Interviewer: The target is a putative bacterial transcriptional regulator: MKTEYVSQLFGTLSSPVRLQIFQALSAQGSKGMIAGDLAKQLNIAPNNLSFHLKTLTLAGLIHSRQAGRFVHYYANLALMVELVAFLTTNCCKESDDPNCKFCG
The starting minibinder is: SDEIEKIRKLFKSVRSEVKDEWDEEKITKIVLKRAEEFKKENGVGEEGSPFGSPSFAELFDFLIKIFLKIILKEKREENS

Co-folded model of the target and the binder:
């Protein structure tokens, strides 16, 4: 996981609206949630929600799936586990591996 | 960034602190206590701080929950 991508994830989730969306989808787990229910639960205008869903999708923080007539959205929890793993890993300092390139 | 590096130092320190701890309730208390100490030391949610955004405080709490989940999962796998 690259440092630039980690900074992008932090920036994307530092929006109050996008963090609320991500947390609502995280709580639904494998069920996911359709945009209409998200808009109602979070009291967000549909066009504004659509913009934030696109931003989250482009960052890889959520994904979508057509299920019948509706698109369902899901939090990418595996990515969040990778982010936390990156945060807990010492780069090359502990490994003494000359081929390690995660520092800097 | 400087914020990311501070969070890395916290997570590394906490992981080391609970390395030899097996009681899940005690691990949880340690993680949450260190998270609250970090918030105080760095002004998380305070005006004028680099960590002062309310959304950053919420993001930090969310990351701590994931971190705790990872630690507890690792401990359970070591005992299986």
């Amino acid at each position: 996981m690259k440092t630039e991508y980690v900074s992008q994830l932090f920036g994307t989730l530092s929006s109050p609206v996008r963090l609320q969306i991500f947390q609502a989808l995280s709580a639904q787990g494998s069920k996911g949630m359709i945009a209409g229910d998200l808009a109602k639960q979070l009291n967000i205008a549909p066009n504004n929600l659509s913009f934030h869903l696109k931003t989250l999708t482009l960052a890889g923080l959520i994904h979508s799936r057509q299920a019948g007539r509706f698109v369902h959205y899901y939090a990418n929890l595996a990515l969040m586990v990778e982010l936390v793993a990156f945060l807990t890993t010492n780069c090359c300092k502990e490994s003494d591996d000359p081929n390690c390139k995660f520092c800097g | 960034s400087d914020e990311i590096e501070k969070i890395r130092k916290l997570f590394k320190s906490v992981r080391s602190e609970v390395k030899d701890e097996w009681d899940e309730e005690k691990i949880t208390k340690i993680v949450l206590k260190r998270a609250e100490e970090f918030k105080k030391e760095n002004g998380v949610g305070e005006e004028g701080s680099p960590f002062g955004s309310p959304s950053f405080a919420e993001l930090f709490d969310f990351l701590i929950k994931i971190f705790l989940k990872i630690i507890l999962k690792e401990k359970r796998e070591e005992n299986s």

Designer: Every structure and binding outcome here is predicted, not measured.

Interviewer: Binder Phe11 rests on target Leu87 and Thr88, and binder Ile66 on target Met80 and Val84. Would Phe11→Leu with Ile66→Lys likely compromise the binder's hold?

Designer: Yes, likely compromising it, so the start remains the working design. No reliable pose emerges. A smaller side chain or a charge against nonpolar surface could be responsible.

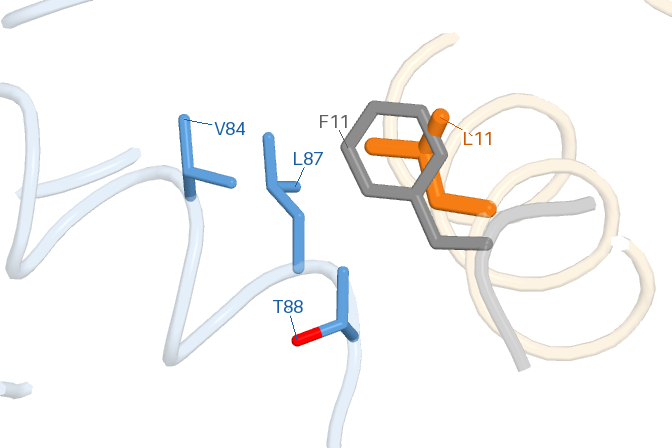
Phe11→Leu, with the old side chain gray, the new one orange, and target Val84, Leu87 and Thr88 blue. Here and below, any dashes link polar atoms that lie close in one sampled model; the text goes by what most predictions agree on, which may be fewer bonds.

Interviewer: Binder Lys12, on helix 1, grazes target Asn90. After Lys12→His, is binding more or less avid?

Designer: More avid, it seems, and the mutation is kept. Histidine settles against Asn90, perhaps because its compact polar ring suits the amide better than a flexible lysine does.

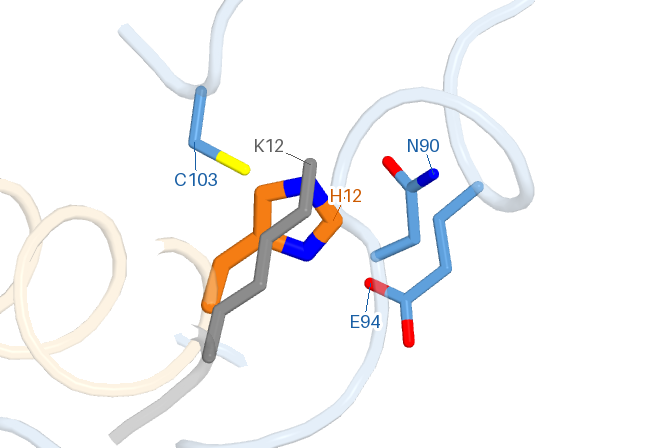
Lys12→His near target Asn90, Glu94 and Cys103.

Interviewer: Binder His12 now meets target Asn90, while binder Leu63 touches target Phe10. Is His12→Tyr with Leu63→Tyr predicted to strengthen or weaken binding?

Designer: To weaken it greatly, leaving no trustworthy pose. Either bulky tyrosine might crowd the interface.

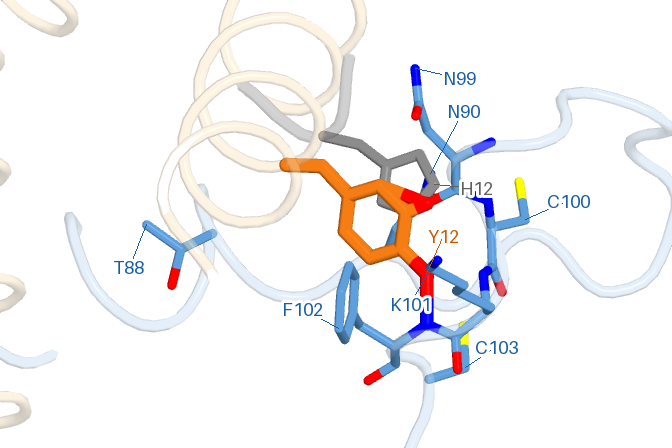
His12→Tyr near target Thr88, Asn90 and Phe102.

Interviewer: Binder Phe11 leans on target Leu87 and Thr88, and binder Glu58 skims target Leu19. Good or bad for binding: Phe11→Ser with Glu58→Phe?

Designer: Very bad, by prediction, and the pose is uncertain. Small, polar serine probably cannot replace the ring's packing, though this pair doesn't isolate it.

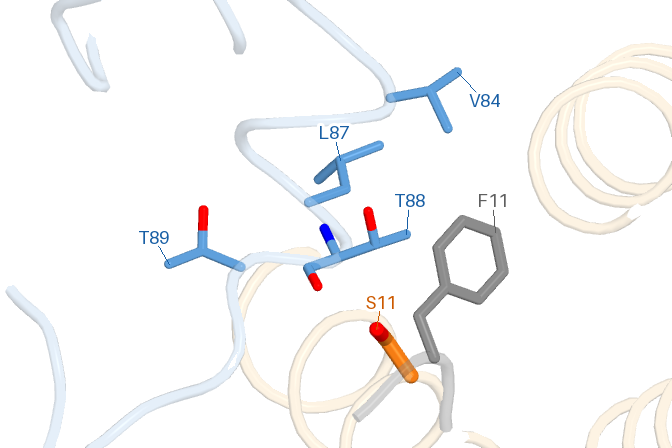
Phe11→Ser near target Val84, Leu87 and Thr88.

Interviewer: Binder Phe67, on helix 3, covers target Val84 and Thr88. Would Phe67→Ile likely compromise the hold?

Designer: Yes, it probably would. Isoleucine keeps both partners, but binder Phe56 loses target Phe10 and binder Phe62 loses target Met80. The ring may help seat the whole helix.

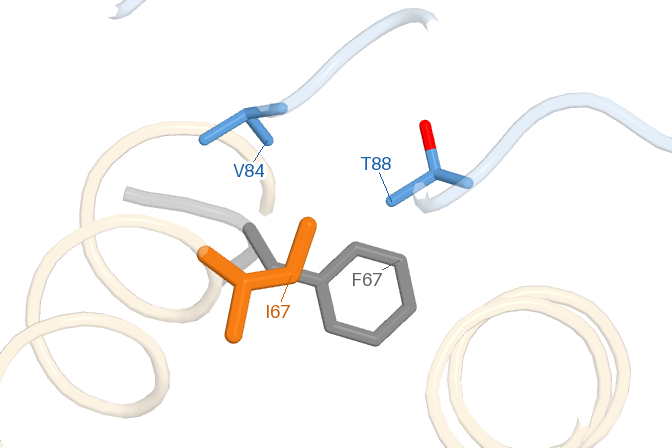
Phe67→Ile beside target Val84 and Thr88.

Interviewer: Binder Ile4 contacts target Val6, Ser7 and Phe10, and binder Phe11 contacts target Leu87 and Thr88. After Ile4→Tyr with Phe11→Leu, is binding more or less avid?

Designer: Less avid, it seems. Both keep their partners, but binder Ile7 loses target Leu87 and binder His12 loses target Asn90. Either mutation might shift helix 1.

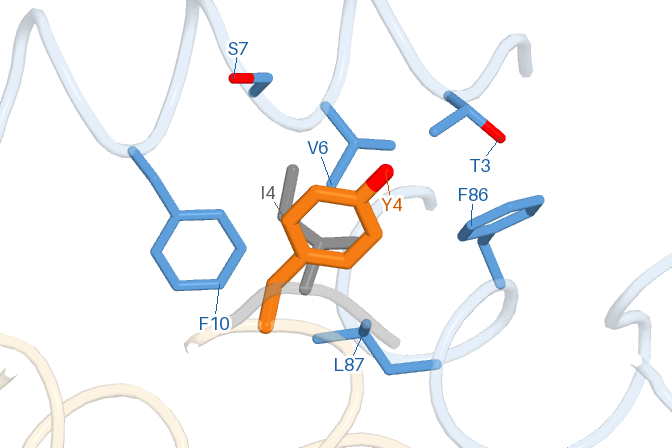
Ile4→Tyr near target Val6, Ser7 and Phe10.

Interviewer: Binder Val14 has no lasting target contact. Is Val14→Ile predicted to strengthen or weaken binding?

Designer: Neither; predicted binding stays about the same, and valine stays. Isoleucine finds no partner either, and binder Arg8 loses a hydrogen bond to target Thr89 without evident cost.

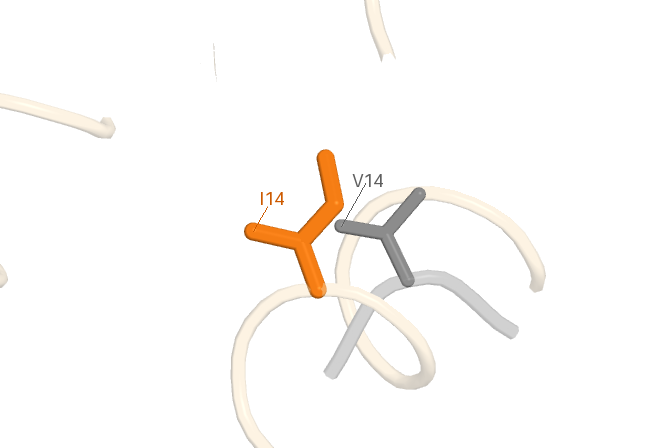
Val14→Ile, with no target residue close enough to draw.

Interviewer: Binder His12 sits against target Asn90, and binder Phe67 against target Val84 and Thr88. Good or bad: His12→Glu with Phe67→Gly?

Designer: Bad, in the prediction. Both replacements only brush those partners, although binder Arg15 gains a hydrogen bond to target Thr88's backbone. Lost packing could explain it, as could glycine destabilizing the helix.

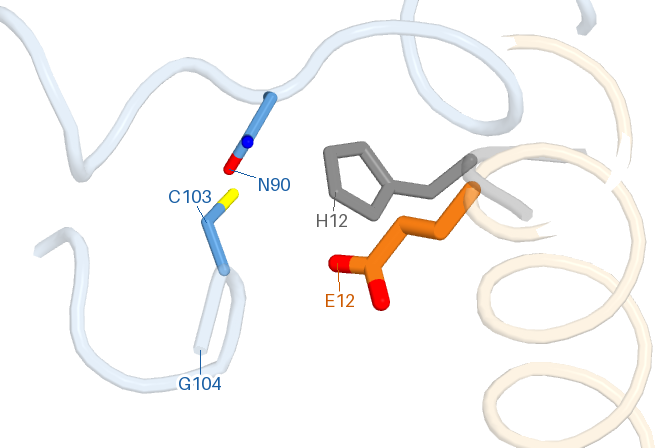
His12→Glu near target Asn90, Cys103 and Gly104.

Interviewer: Binder Leu59 nestles among target Phe10, Leu13 and Leu19. Is Leu59→Tyr predicted to strengthen or weaken binding?

Designer: To weaken it sharply, with no dependable pose. That nonpolar pocket probably cannot accommodate a larger ring carrying a hydroxyl.

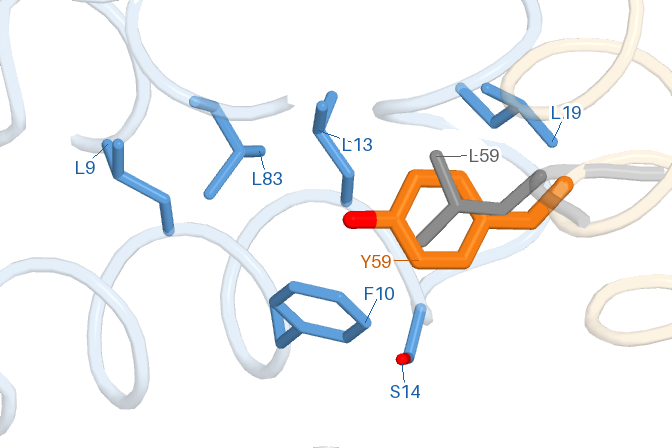
Leu59→Tyr among target Phe10, Leu13 and Leu19.

Interviewer: Binder Ile70 touches target Val84. Would Ile70→Gln likely compromise the hold?

Designer: Unlikely; the hold probably stays the same, and isoleucine remains. Glutamine keeps that contact and hydrogen-bonds to target Val81's backbone, perhaps just repaying the cost of taking its amide out of water.

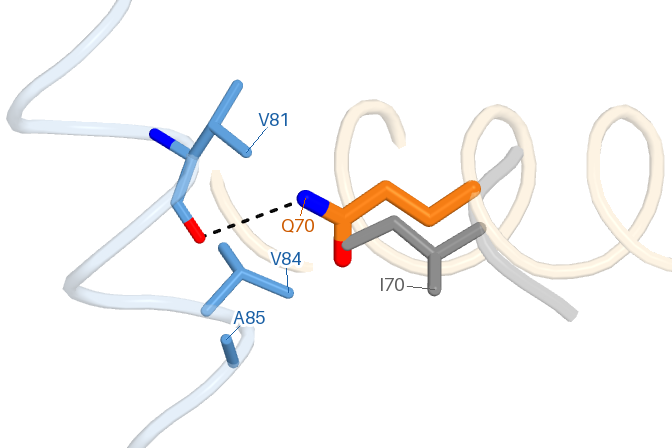
Ile70→Gln beside target Val81, Val84 and Ala85.

Interviewer: Binder Glu58 only brushes target Leu19. After Glu58→Phe alone, is binding more or less avid?

Designer: Less avid, it seems. The ring lies against target Leu19 and Gln23, so the contacts don't explain the loss. The larger drop when paired with Phe11→Ser suggests that serine did harm too.

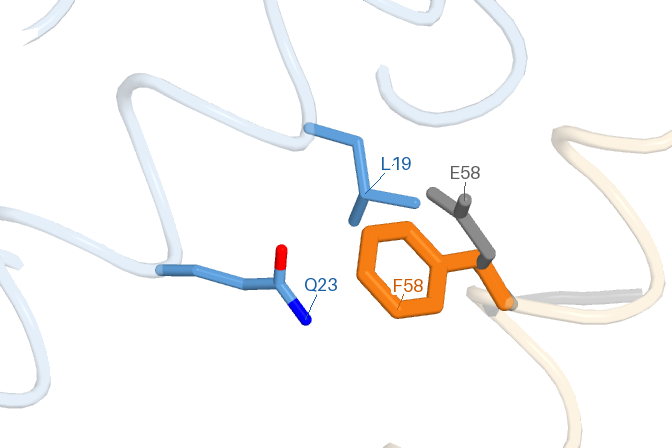
Glu58→Phe beside target Leu19 and Gln23.

Interviewer: Binder Ser16 lacks a steady target partner, while binder Ile66 meets target Met80 and Val84. Is Ser16→Lys with Ile66→Leu predicted to strengthen or weaken binding?

Designer: To strengthen it, and both join the working design. Lys16 finds no partner and Leu66 keeps the same two. Leucine may fit better, and both replacements favor helices, but neither can be credited alone.

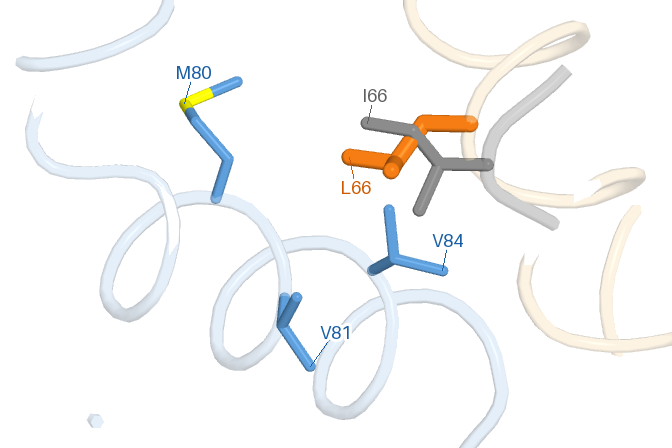
Ile66→Leu beside target Met80, Val81 and Val84.

Interviewer: Binder Ser55 lies against target Ser14, Ser15 and Pro16, hydrogen-bonding to Ser14's backbone. Good or bad: Ser55→Gly?

Designer: Good, by prediction, so it is carried forward. Glycine merely grazes target Leu13, Ser14 and Pro16, while binder Ile4 loses target Phe10 and binder Lys9 loses target Cys103. The contacts don't explain the gain; perhaps glycine relieves crowding.

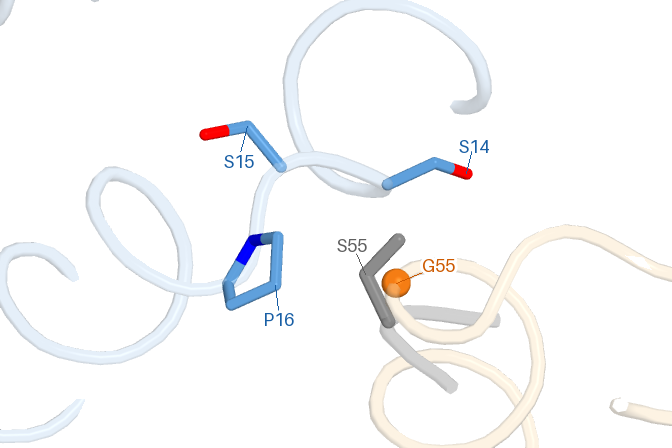
Ser55→Gly beside target Ser14, Ser15 and Pro16.

Interviewer: Binder Phe56 rests on target Phe10. Would Phe56→Met likely compromise the hold?

Designer: Unlikely; it probably stays the same, and the mutation isn't kept. Methionine still touches Phe10, suggesting a ring is dispensable. Binder Gly55 and Leu59 gain contact with target Ser14, but binder His12 loses a hydrogen bond to target Thr88.

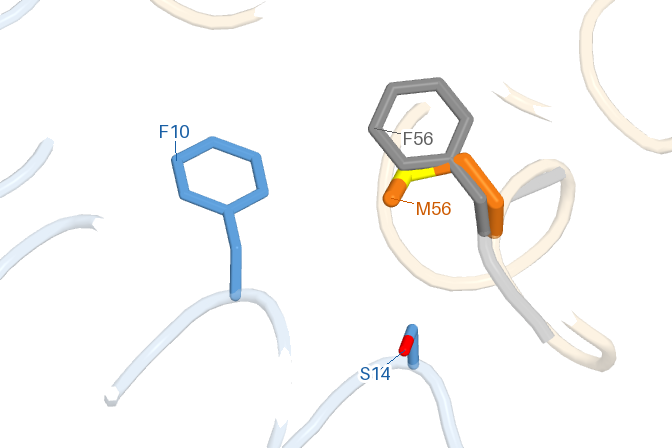
Phe56→Met beside target Phe10 and Ser14.

Interviewer: Binder loop residues Lys19 and Asp20 make no persistent target contact. After Lys19→Arg with Asp20→Asn, is binding more or less avid?

Designer: Apparently neither; predicted binding looks unchanged, presumably because the replacements don't engage the target either. Neither is kept.

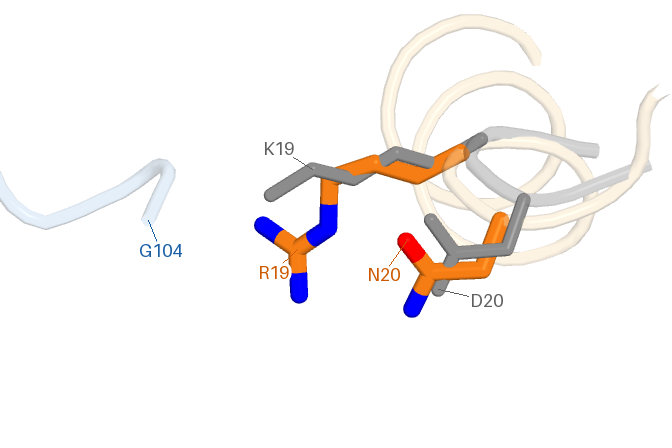
Lys19→Arg and Asp20→Asn, with target Gly104.

Interviewer: Binder Arg8 hydrogen-bonds to the backbone of target Phe86 and Thr89 and lies against Phe86, Leu87 and Cys91. Binder Lys9 has no steady partner. Is Arg8→Ile with Lys9→Ala predicted to strengthen or weaken binding?

Designer: To weaken it greatly. Ile8 keeps the packing and Ala9 reaches target Phe102, but arginine's hydrogen bonds vanish, as does binder His12's to target Thr88. Those bonds probably matter, though neither mutation is isolated.

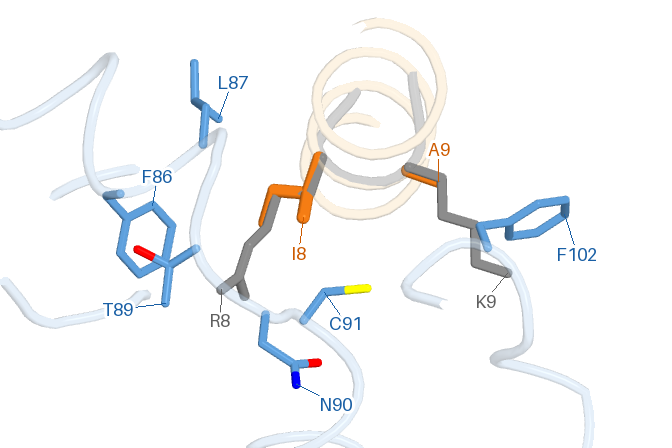
Arg8→Ile and Lys9→Ala near target Phe86, Thr89, Cys91 and Phe102.

Interviewer: Binder Leu63 contacts target Phe10. Would Leu63→Asn likely compromise the hold?

Designer: Yes, likely severely, and no credible pose remains. A polar amide probably sits poorly against this nonpolar surface.

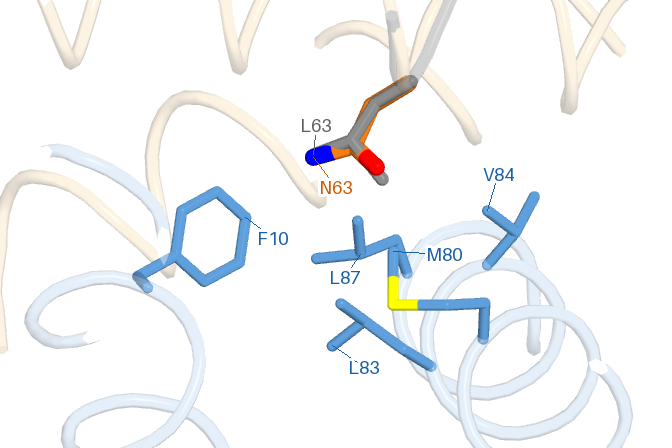
Leu63→Asn among target Phe10, Met80, Val84 and Leu87.

Interviewer: Binder Phe56 meets target Phe10, and binder Glu58 skims target Pro16 and Leu19. After Phe56→Met with Glu58→Met, is binding more or less avid?

Designer: More avid, it seems, and both are kept. Met56 touches target Phe10 and Ser14, and Met58 settles onto target Pro16 and Leu19. Since Phe56→Met alone looks neutral, Met58 probably supplies the gain, possibly with Met56's help. Its flexible nonpolar chain may fit where rigid phenylalanine doesn't.

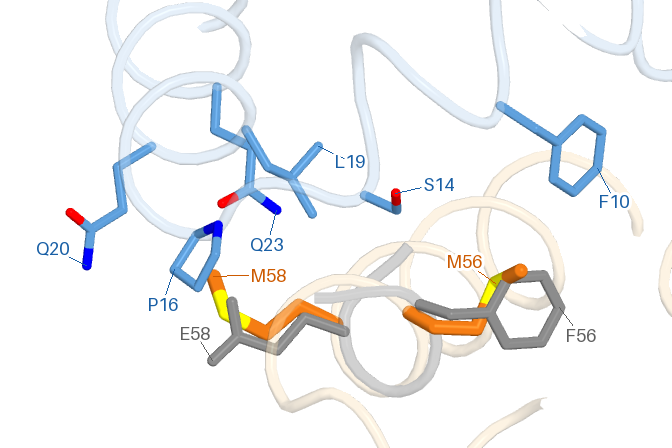
Glu58→Met and Phe56→Met near target Phe10, Ser14, Pro16 and Leu19.

Interviewer: Binder Phe11 now rests on target Leu87. Good or bad: Phe11→Trp?

Designer: Very bad, by prediction. Tryptophan reaches target Val84, Leu87 and Thr88, so lost contact isn't the explanation. Its bulk may strain the fit.

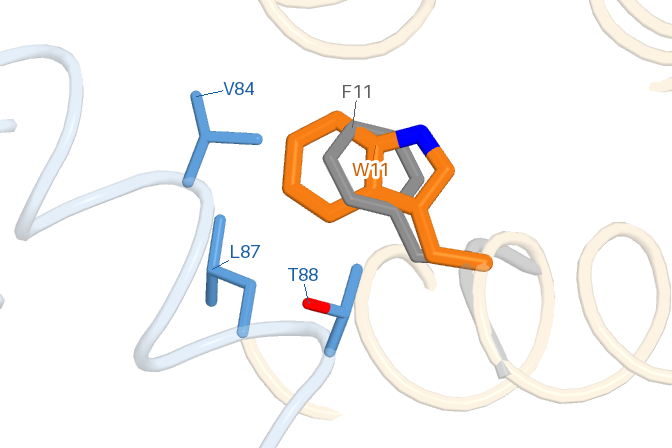
Phe11→Trp, with the old binder laid onto the new pose, near target Val84, Leu87 and Thr88.

Interviewer: Which design is best overall?

Designer: The one carrying Lys12→His, Ser16→Lys, Ser55→Gly, Phe56→Met, Glu58→Met and Ile66→Leu. Its interface is confidently modelled, and its predicted binding is far better than the start's: SDEIEKIRKLFHSVRKEVKDEWDEEKITKIVLKRAEEFKKENGVGEEGSPFGSPGMAMLFDFLIKLFLKIILKEKREENS

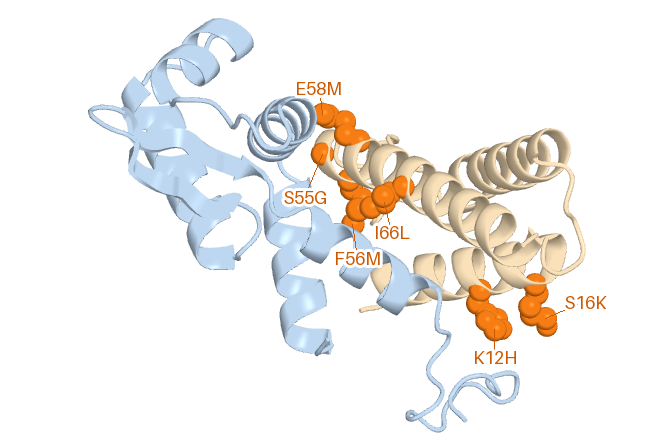
The final complex, with the target pale blue, the binder pale orange, and side chains that differ from the start as orange spheres.

Interviewer: What does this target want from a binder?

Designer: The predictions favor two helices covering the nonpolar surface around target Phe10, Leu19, Met80, Val84 and Leu87. On binder helix 1, Ile4, Ile7 and Phe11 supply packing, while Arg8 bonds to the target's backbone and His12 meets target Asn90. On binder helix 3, they favor leucine-sized nonpolar side chains at 59, 63 and 66, a ring at 67, flexible methionine at 58 and glycine at 55, with Phe62 adding packing. Positions 56 and 70 are more tolerant.

They disfavor tyrosine at binder position 59, asparagine at 63, phenylalanine at 58, isoleucine at 67 and tryptophan at 11. Paired mutations also caution against shrinking Phe11 or giving up Arg8's hydrogen bonds. A side chain's fit appears to matter more than how many target residues it touches.